# Mutating a minibinder against phenylalanine 4-monooxygenase

Target, phenylalanine 4-monooxygenase from a Flavobacteriales bacterium: MVQDMSKYTEEDLEIWNYLFDNQYHNIQGKVCWEYLDCVQQLSSALNPHEIPNFNKLNALLHLKTGWSIHIVPGLIEPDEFFNHLKNRRFCSSTWLRSKDKLHYIQEPDMFHDIFGHIPLFANQDYADFAQKIGEMAHHWKHDEDKIAQIQRLYWFTIEFGVIRRKGELKSYGAGIISSIEEVDKVHNQIGEFREYDTIEILNRPFNIDTVQPTYYVIDSFSDLYESLNQVELIFSNAA

Starting binder, 74 residues: MVEKFEELFKKLKEKVKKKDFKELKELFDEFDEVVKNGIESLKGEGLTEAEIKRINSLKEHFPMYRYIFFRAER

The two are predicted to dock like this:
Amino acid sequence: MVQDMSKYTEEDLEIWNYLFDNQYHNIQGKVCWEYLDCVQQLSSALNPHEIPNFNKLNALLHLKTGWSIHIVPGLIEPDEFFNHLKNRRFCSSTWLRSKDKLHYIQEPDMFHDIFGHIPLFANQDYADFAQKIGEMAHHWKHDEDKIAQIQRLYWFTIEFGVIRRKGELKSYGAGIISSIEEVDKVHNQIGEFREYDTIEILNRPFNIDTVQPTYYVIDSFSDLYESLNQVELIFSNAA
Amino acid sequence: MVEKFEELFKKLKEKVKKKDFKELKELFDEFDEVVKNGIESLKGEGLTEAEIKRINSLKEHFPMYRYIFFRAER
């Protein structure tokens, strides 16, 4: 599937410009410095003045970490999604939300996927963690219980993760970074903030409420990767 | 009740298999309504432990499709 840049309208550009400028200013002091540094590294292809061209963005991302964006047109099976992560590809939409949904959207769009997810894939420690998640999901793909546990790991890290920096809580999860409500909630310390615990996460079911009630806090991305070794031991002993 | 959740999940899997993304938003909205109405109906119901476990599993897995794996087309 190919991104057709001629399909984007003037309204799409206005929506991208607004979402990017508004959220980029809103996240200052609220997200981890690694995210902000990665956005700056990608700024020639990821900026408010143009709809991101995935070919240009992939050229930069590949040089940084060997990662790329993979275009998906609709719903993707979990095993296919995680197989792309295993192969250093993040699956993304090419559409933007409509103007009437600027402040609220239920399904991920290109702003969620590119603004929320892509910058941290320029960070090698984070990217290695995401790849390891995909590798584990591929290895255990026939074990429904273990796949559910890997999905919980994905949820509480890549999507809704929080990191401590100099005693302050900063967001790194894409679902937080791309949402005004979520990033402000974390910044204002509204909710339950628990120390990252592998066994707790593996046993905490996904919350179907619209607002995340519990966040897990890490101290470094390298510690996050190392926690997956504990998951591997747990899974191997249960087998 | 479990049957309705299973029916919706089967429809979701069929649409993914056929790459038929039309009406996926409607299917997600229908699932949300069944969860809302099902929770109210389940209060005081004599569900088995296996039925409760299956309902809780579906309530976790179905939303993952919407929030993580769904990439709607314009």

The target site combines helical residues, including Phe81, Arg152, Tyr154 and Trp155, with loops around Leu75, Glu107 and Phe206. Every structure and binding outcome here is computed, not measured.

Each variant mutates the reference, the best binder so far, and its mutations carry forward only if it becomes the new reference.

## p.Lys59Trp and p.Arg66Leu

In binder helix 3, Lys59 has no steady partner, while Arg66 hydrogen-bonds to target Gln106 and salt-bridges Glu107. What do these substitutions do to target engagement?

Result: Predicted engagement weakens. No reliable pose emerges; losing arginine's polar contacts may contribute, but neither mutation is tested alone.

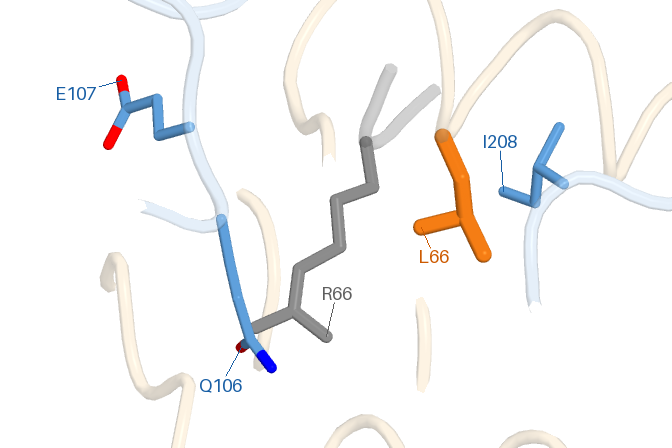
Binder p.Arg66Leu beside target Gln106, Glu107 and Ile208, with the old side chain gray, the new orange and target residues blue. Throughout, dashed lines are the polar contacts of just the one model drawn; the text goes by what most predictions agree on, which may be fewer bonds.

## p.Arg66Lys

Lysine replaces the arginine contacting target Gln106 and Glu107. Does the binder become less sticky?

Result: Yes, it is predicted to be less sticky. Its placement is uncertain, but since lysine is also positive, arginine's reach and branched hydrogen-bonding group probably matter.

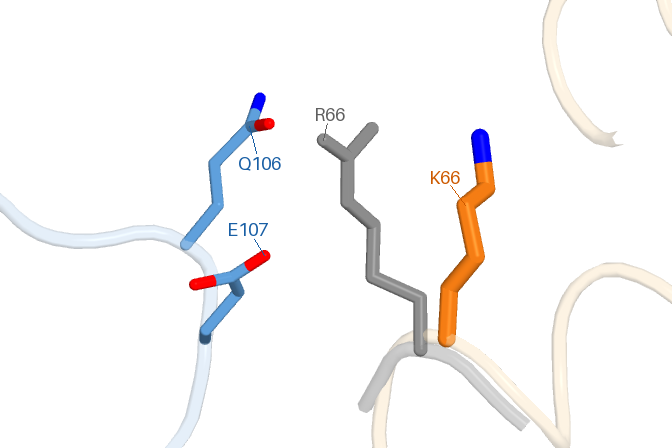
Binder p.Arg66Lys beside target Gln106 and Glu107.

## p.Arg71Tyr and p.Glu73Ile

In the binder's tail, Arg71 salt-bridges target Asp113 and hydrogen-bonds to the Gly74 and Cys91 backbones; binder Glu73 grazes target Trp95. Are these mutations likely to hurt the interaction?

Result: Yes, they are expected to hurt it. No dependable pose shows why, though tyrosine cannot replace the salt bridge.

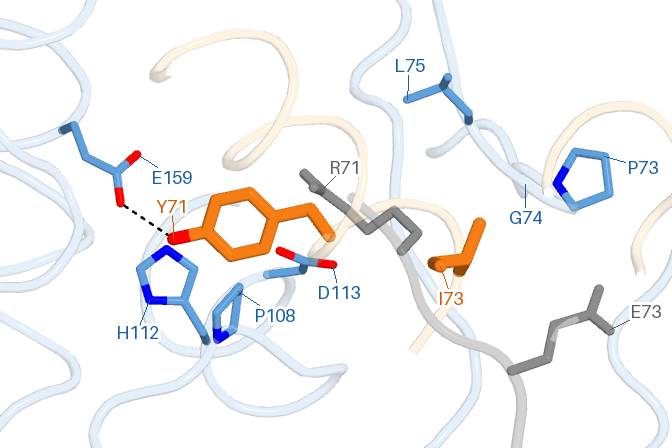
Binder p.Arg71Tyr and p.Glu73Ile near target Gly74, Pro108 and Asp113.

## p.Met64Leu and p.Phe70Leu

Binder Met64, in helix 3, rests against target Gln151 and Phe206; tail residue Phe70 meets target Leu75 and Glu107. Do two leucines enhance affinity over the reference?

Result: No, predicted affinity diminishes. The binder cannot be placed confidently; hydrophobicity alone seems insufficient at one or both positions.

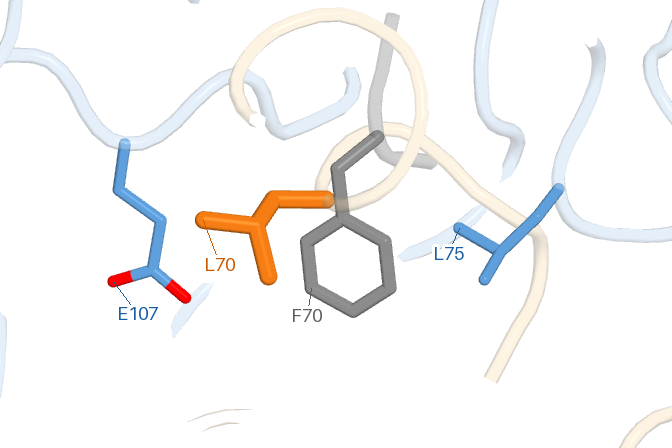
Binder p.Phe70Leu beside target Leu75 and Glu107.

## p.Tyr65Val and p.Arg71Trp

Binder Tyr65, in helix 3, touches target Leu75 and Pro78 and hydrogen-bonds to Glu77; binder Arg71 pairs with target Asp113. How does engagement change?

Result: Modelled engagement weakens, with no trustworthy pose. Valine's shorter reach, the lost positive charge, or both could be responsible.

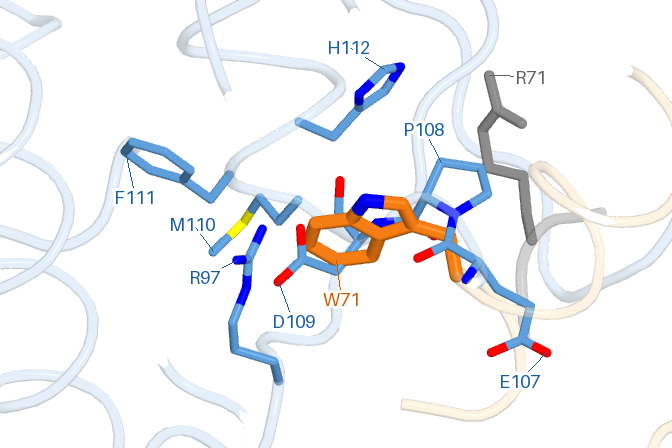
Binder p.Arg71Trp, laid onto the earlier design's pose, near target Glu107, Pro108 and His112.

## p.His61Met and p.Pro63Tyr

In binder helix 3, His61 brushes target Ala148 and Gln151, and Pro63 contacts target Ile208. Does this variant become less sticky?

Result: No, it is predicted to be far stickier and becomes the reference. Binder Tyr63 lies against target Trp155, Phe206, Asn207 and Ile208, hydrogen-bonding to Asn207; binder Met61 has no steady partner. Aromatic packing and removing a helix-straining proline plausibly help, although neither mutation is isolated.

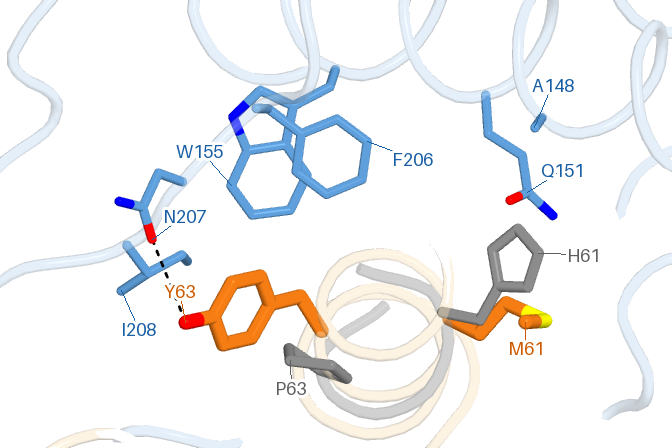
Binder p.Pro63Tyr and p.His61Met near target Ala148, Trp155, Phe206 and Asn207.

## p.Tyr65Asp

Binder Tyr65 still contacts target Leu75, Glu77 and Pro78. Is aspartate likely to hurt the interaction?

Result: Yes, the predicted damage is large. Binder Asp65 retains only target Leu75. It probably suffers both from losing the ring and from bringing negative charge near target Glu77.

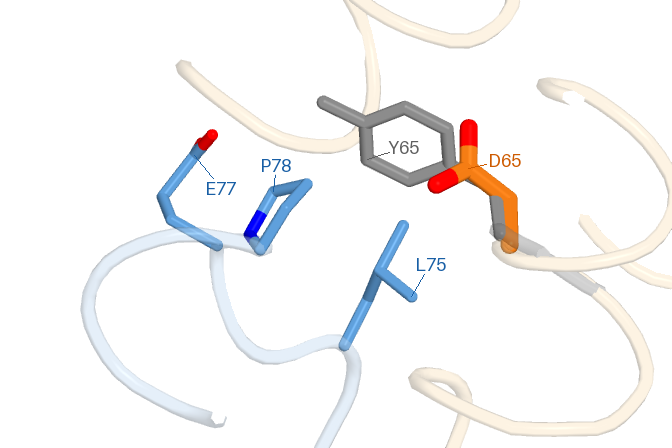
Binder p.Tyr65Asp beside target Leu75, Glu77 and Pro78.

## p.Glu73Asp

Binder Glu73 now leans on target Trp95. Does aspartate enhance affinity over the reference?

Result: No, computed affinity is comparable. Aspartate keeps that contact, suggesting glutamate's extra length adds little.

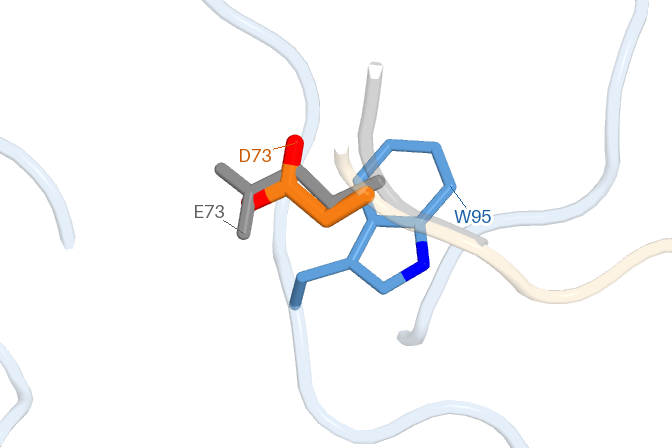
Binder p.Glu73Asp beside target Trp95.

## p.Glu60Thr

Binder Glu60, in helix 3, salt-bridges target Arg152, touches Pro205 and hydrogen-bonds to the Phe206 backbone. What does threonine do to engagement?

Result: Predicted engagement strengthens, giving a new reference. Binder Thr60 hydrogen-bonds to target Arg152 and touches Ala148 and Phe206, while binder Ser57 gains a hydrogen bond to target Asp145. The compact side chain may seat the helix better, outweighing the lost salt bridge and hydrogen bonds.

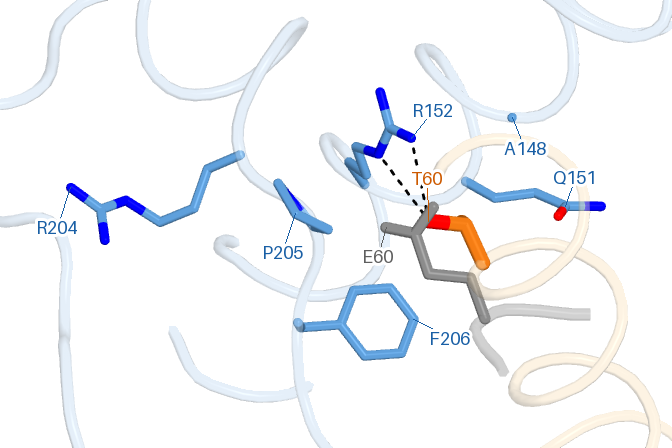
Binder p.Glu60Thr beside target Ala148, Arg152 and Phe206.

## p.Ser57Glu

Binder Ser57, in helix 3, hydrogen-bonds to target Asp145. Does glutamate make the binder less sticky?

Result: No, it is modelled as about equally sticky. Glutamate touches target Ala148 but sits near the like-charged Asp145; a new salt bridge from binder Lys53 to that aspartate may compensate.

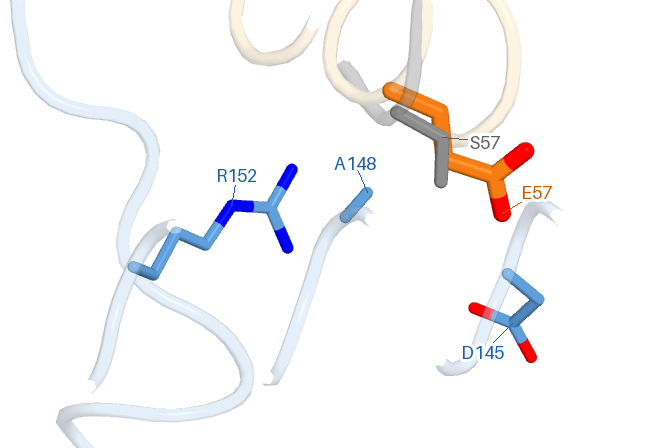
Binder p.Ser57Glu beside target Asp145, Ala148 and Arg152.

## p.Arg54Gly and p.Glu73Asp

Binder Arg54, in helix 3, salt-bridges target Glu144 and Asp145; binder Glu73 touches target Trp95. Is this pair likely to hurt the interaction?

Result: Yes, it is expected to hurt greatly. Glycine loses both bridges, and binder Arg74 loses target Glu107. Binder Asp73 keeps its contact and is neutral alone in the previous reference, so glycine is the likelier cause, perhaps also loosening the helix.

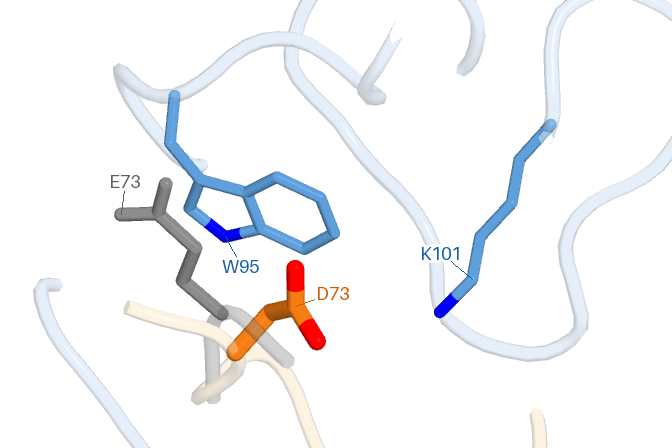
Binder p.Glu73Asp beside target Trp95 and Lys101.

## p.Met64Tyr and p.Arg74Trp

Binder Met64 nestles against target Gln151, Tyr154 and Phe206; the binder's terminal Arg74 salt-bridges target Glu107. Do these aromatic replacements enhance affinity?

Result: No, predicted affinity diminishes. Tyrosine adds hydrogen bonds to the target backbone, but tryptophan forfeits the salt bridge, and binder Ile68 loses target Trp155 and Glu159. Crowding or lost charge could explain the decline.

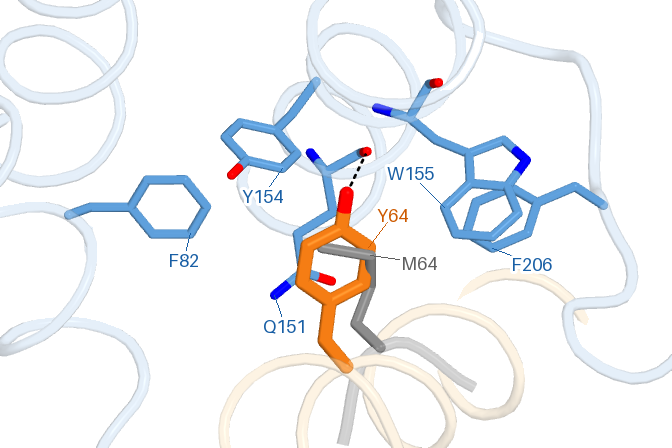
Binder p.Met64Tyr among target Gln151, Tyr154, Trp155 and Phe206.

## p.Leu24Tyr and p.Thr60Met

Binder Leu24, in helix 2, skims target Leu75; binder Thr60 contacts target Ala148, Arg152 and Phe206. What happens to engagement?

Result: Computed engagement is far weaker. Tyrosine settles against target Leu75, while methionine contacts target Gln151, Arg152 and Trp155 without threonine's hydrogen bond. Binder Met64 loses target Phe206. Hydrophobic bulk at position 60 may disturb the fit, though tyrosine could share responsibility.

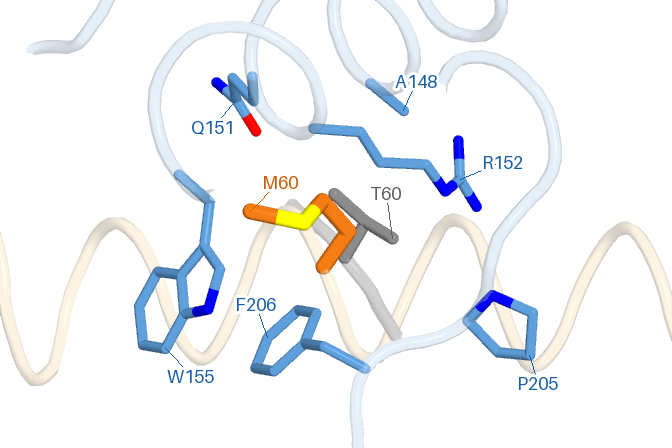
Binder p.Thr60Met among target Gln151, Arg152, Trp155 and Phe206.

## p.Val16Phe and p.Ser57Thr

Binder Val16, in helix 1, touches target Leu75; binder Ser57 hydrogen-bonds to target Asp145. Does this variant become less sticky?

Result: No, it is predicted to be stickier and becomes the reference. Phenylalanine spans target Leu75, Ile76 and Glu77; threonine keeps the hydrogen bond and adds packing against target Glu144 and Ala148. Either enlarged contact could supply the gain.

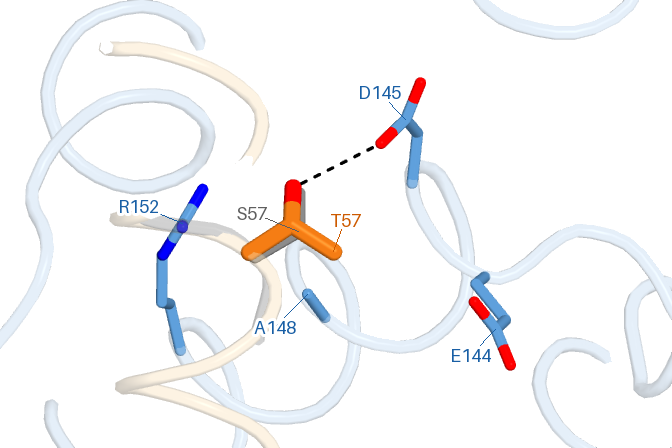
Binder p.Ser57Thr beside target Glu144, Asp145 and Ala148.

## p.Phe70Leu

Binder Phe70 lies against target Leu75 and Glu107. Is leucine likely to hurt the interaction?

Result: No, the predicted interaction stays about the same. Leucine retains only target Glu107, while binder Tyr63 regains its hydrogen bond to target Asn207. The ring seems dispensable, hinting that p.Met64Leu drives the earlier double-leucine loss, although the reference has since changed.

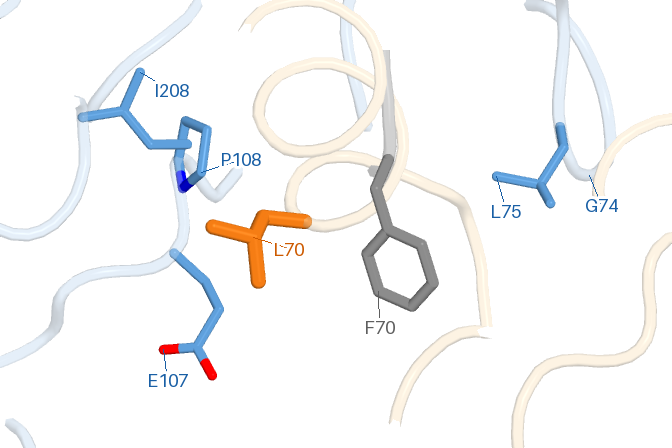
Binder p.Phe70Leu near target Leu75, Glu107 and Pro108.

## p.Phe16Leu and p.Asn56Leu

Binder Phe16 covers target Leu75 through Glu77. In helix 3, binder Asn56 touches target Pro205, and its backbone hydrogen-bonds to target Arg152. Do leucines enhance affinity?

Result: No, modelled affinity falls sharply. Binder Leu56 keeps both contacts, but Leu16 reaches only target Leu75. Losing the ring is a plausible cause, though neither mutation is tested separately.

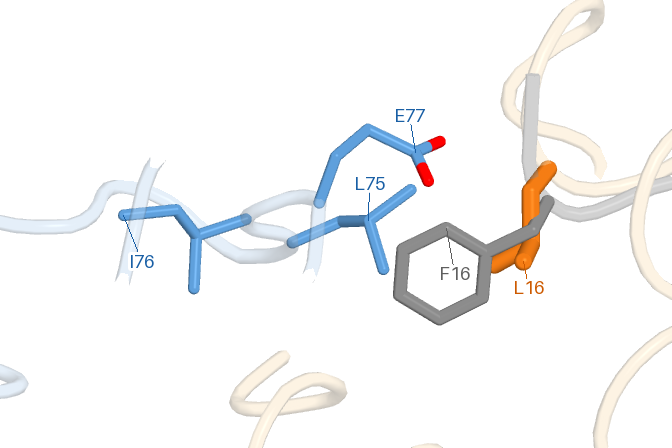
Binder p.Phe16Leu beside target Leu75, Ile76 and Glu77.

## p.Asp32Tyr

Binder Asp32, in helix 2, sits near the similarly negative target Asp209. What does tyrosine do to engagement?

Result: Predicted engagement is essentially unchanged. Tyrosine removes the like-charge pairing and touches target Ile208, but the binder's tail loses packing against target Gly74 and Leu75, possibly cancelling any benefit.

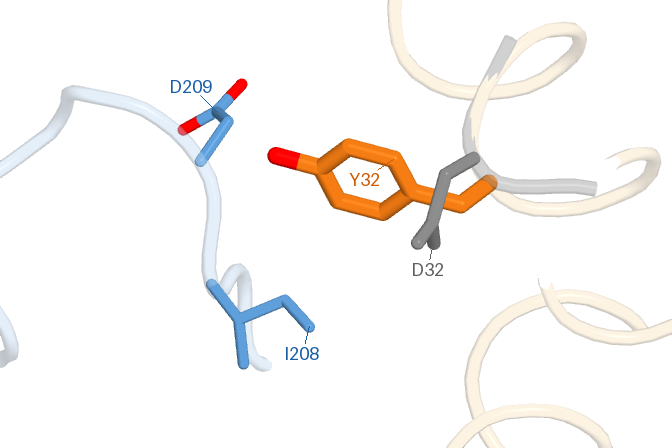
Binder p.Asp32Tyr beside target Ile208 and Asp209.

## What this target wants from a binder

The best design, predicted to bind far better than the start, carries p.Val16Phe, p.Ser57Thr, p.Glu60Thr, p.His61Met and p.Pro63Tyr.

Its sequence: MVEKFEELFKKLKEKFKKKDFKELKELFDEFDEVVKNGIESLKGEGLTEAEIKRINTLKTMFYMYRYIFFRAER

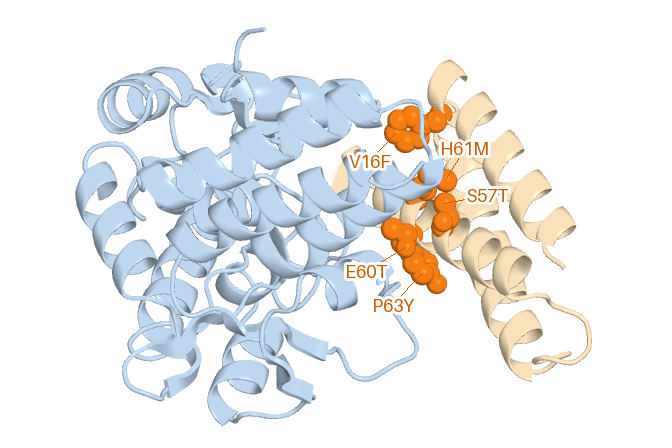
The final complex, with the target pale blue, the binder pale orange and side chains that differ from the start as orange spheres.

Binder helix 3 and the tail carry most of the modelled interface. The predictions favor compact, hydrogen-bonding threonine at binder position 60, tyrosine at 65 against target Pro78, and arginine at 66 near target Gln106. Binder Ile68 and Phe69 contact the aromatic patch around target Phe81 but remain untested.

With less certainty, because the mutations come in pairs, predictions favor aromatic rings at binder positions 16 and 63 against the target's loops, threonine at 57, methionine at 61 and 64, and arginines at 54, 71 and 74 facing target acids. The substitutions tested singly at binder positions 32, 57, 70 and 73 change little.

The predictions argue against aspartate at binder position 65 and lysine at 66 and, more tentatively, against a long hydrophobic side chain at 60, leucine at 16, or removing the arginines that meet the target's negative charges.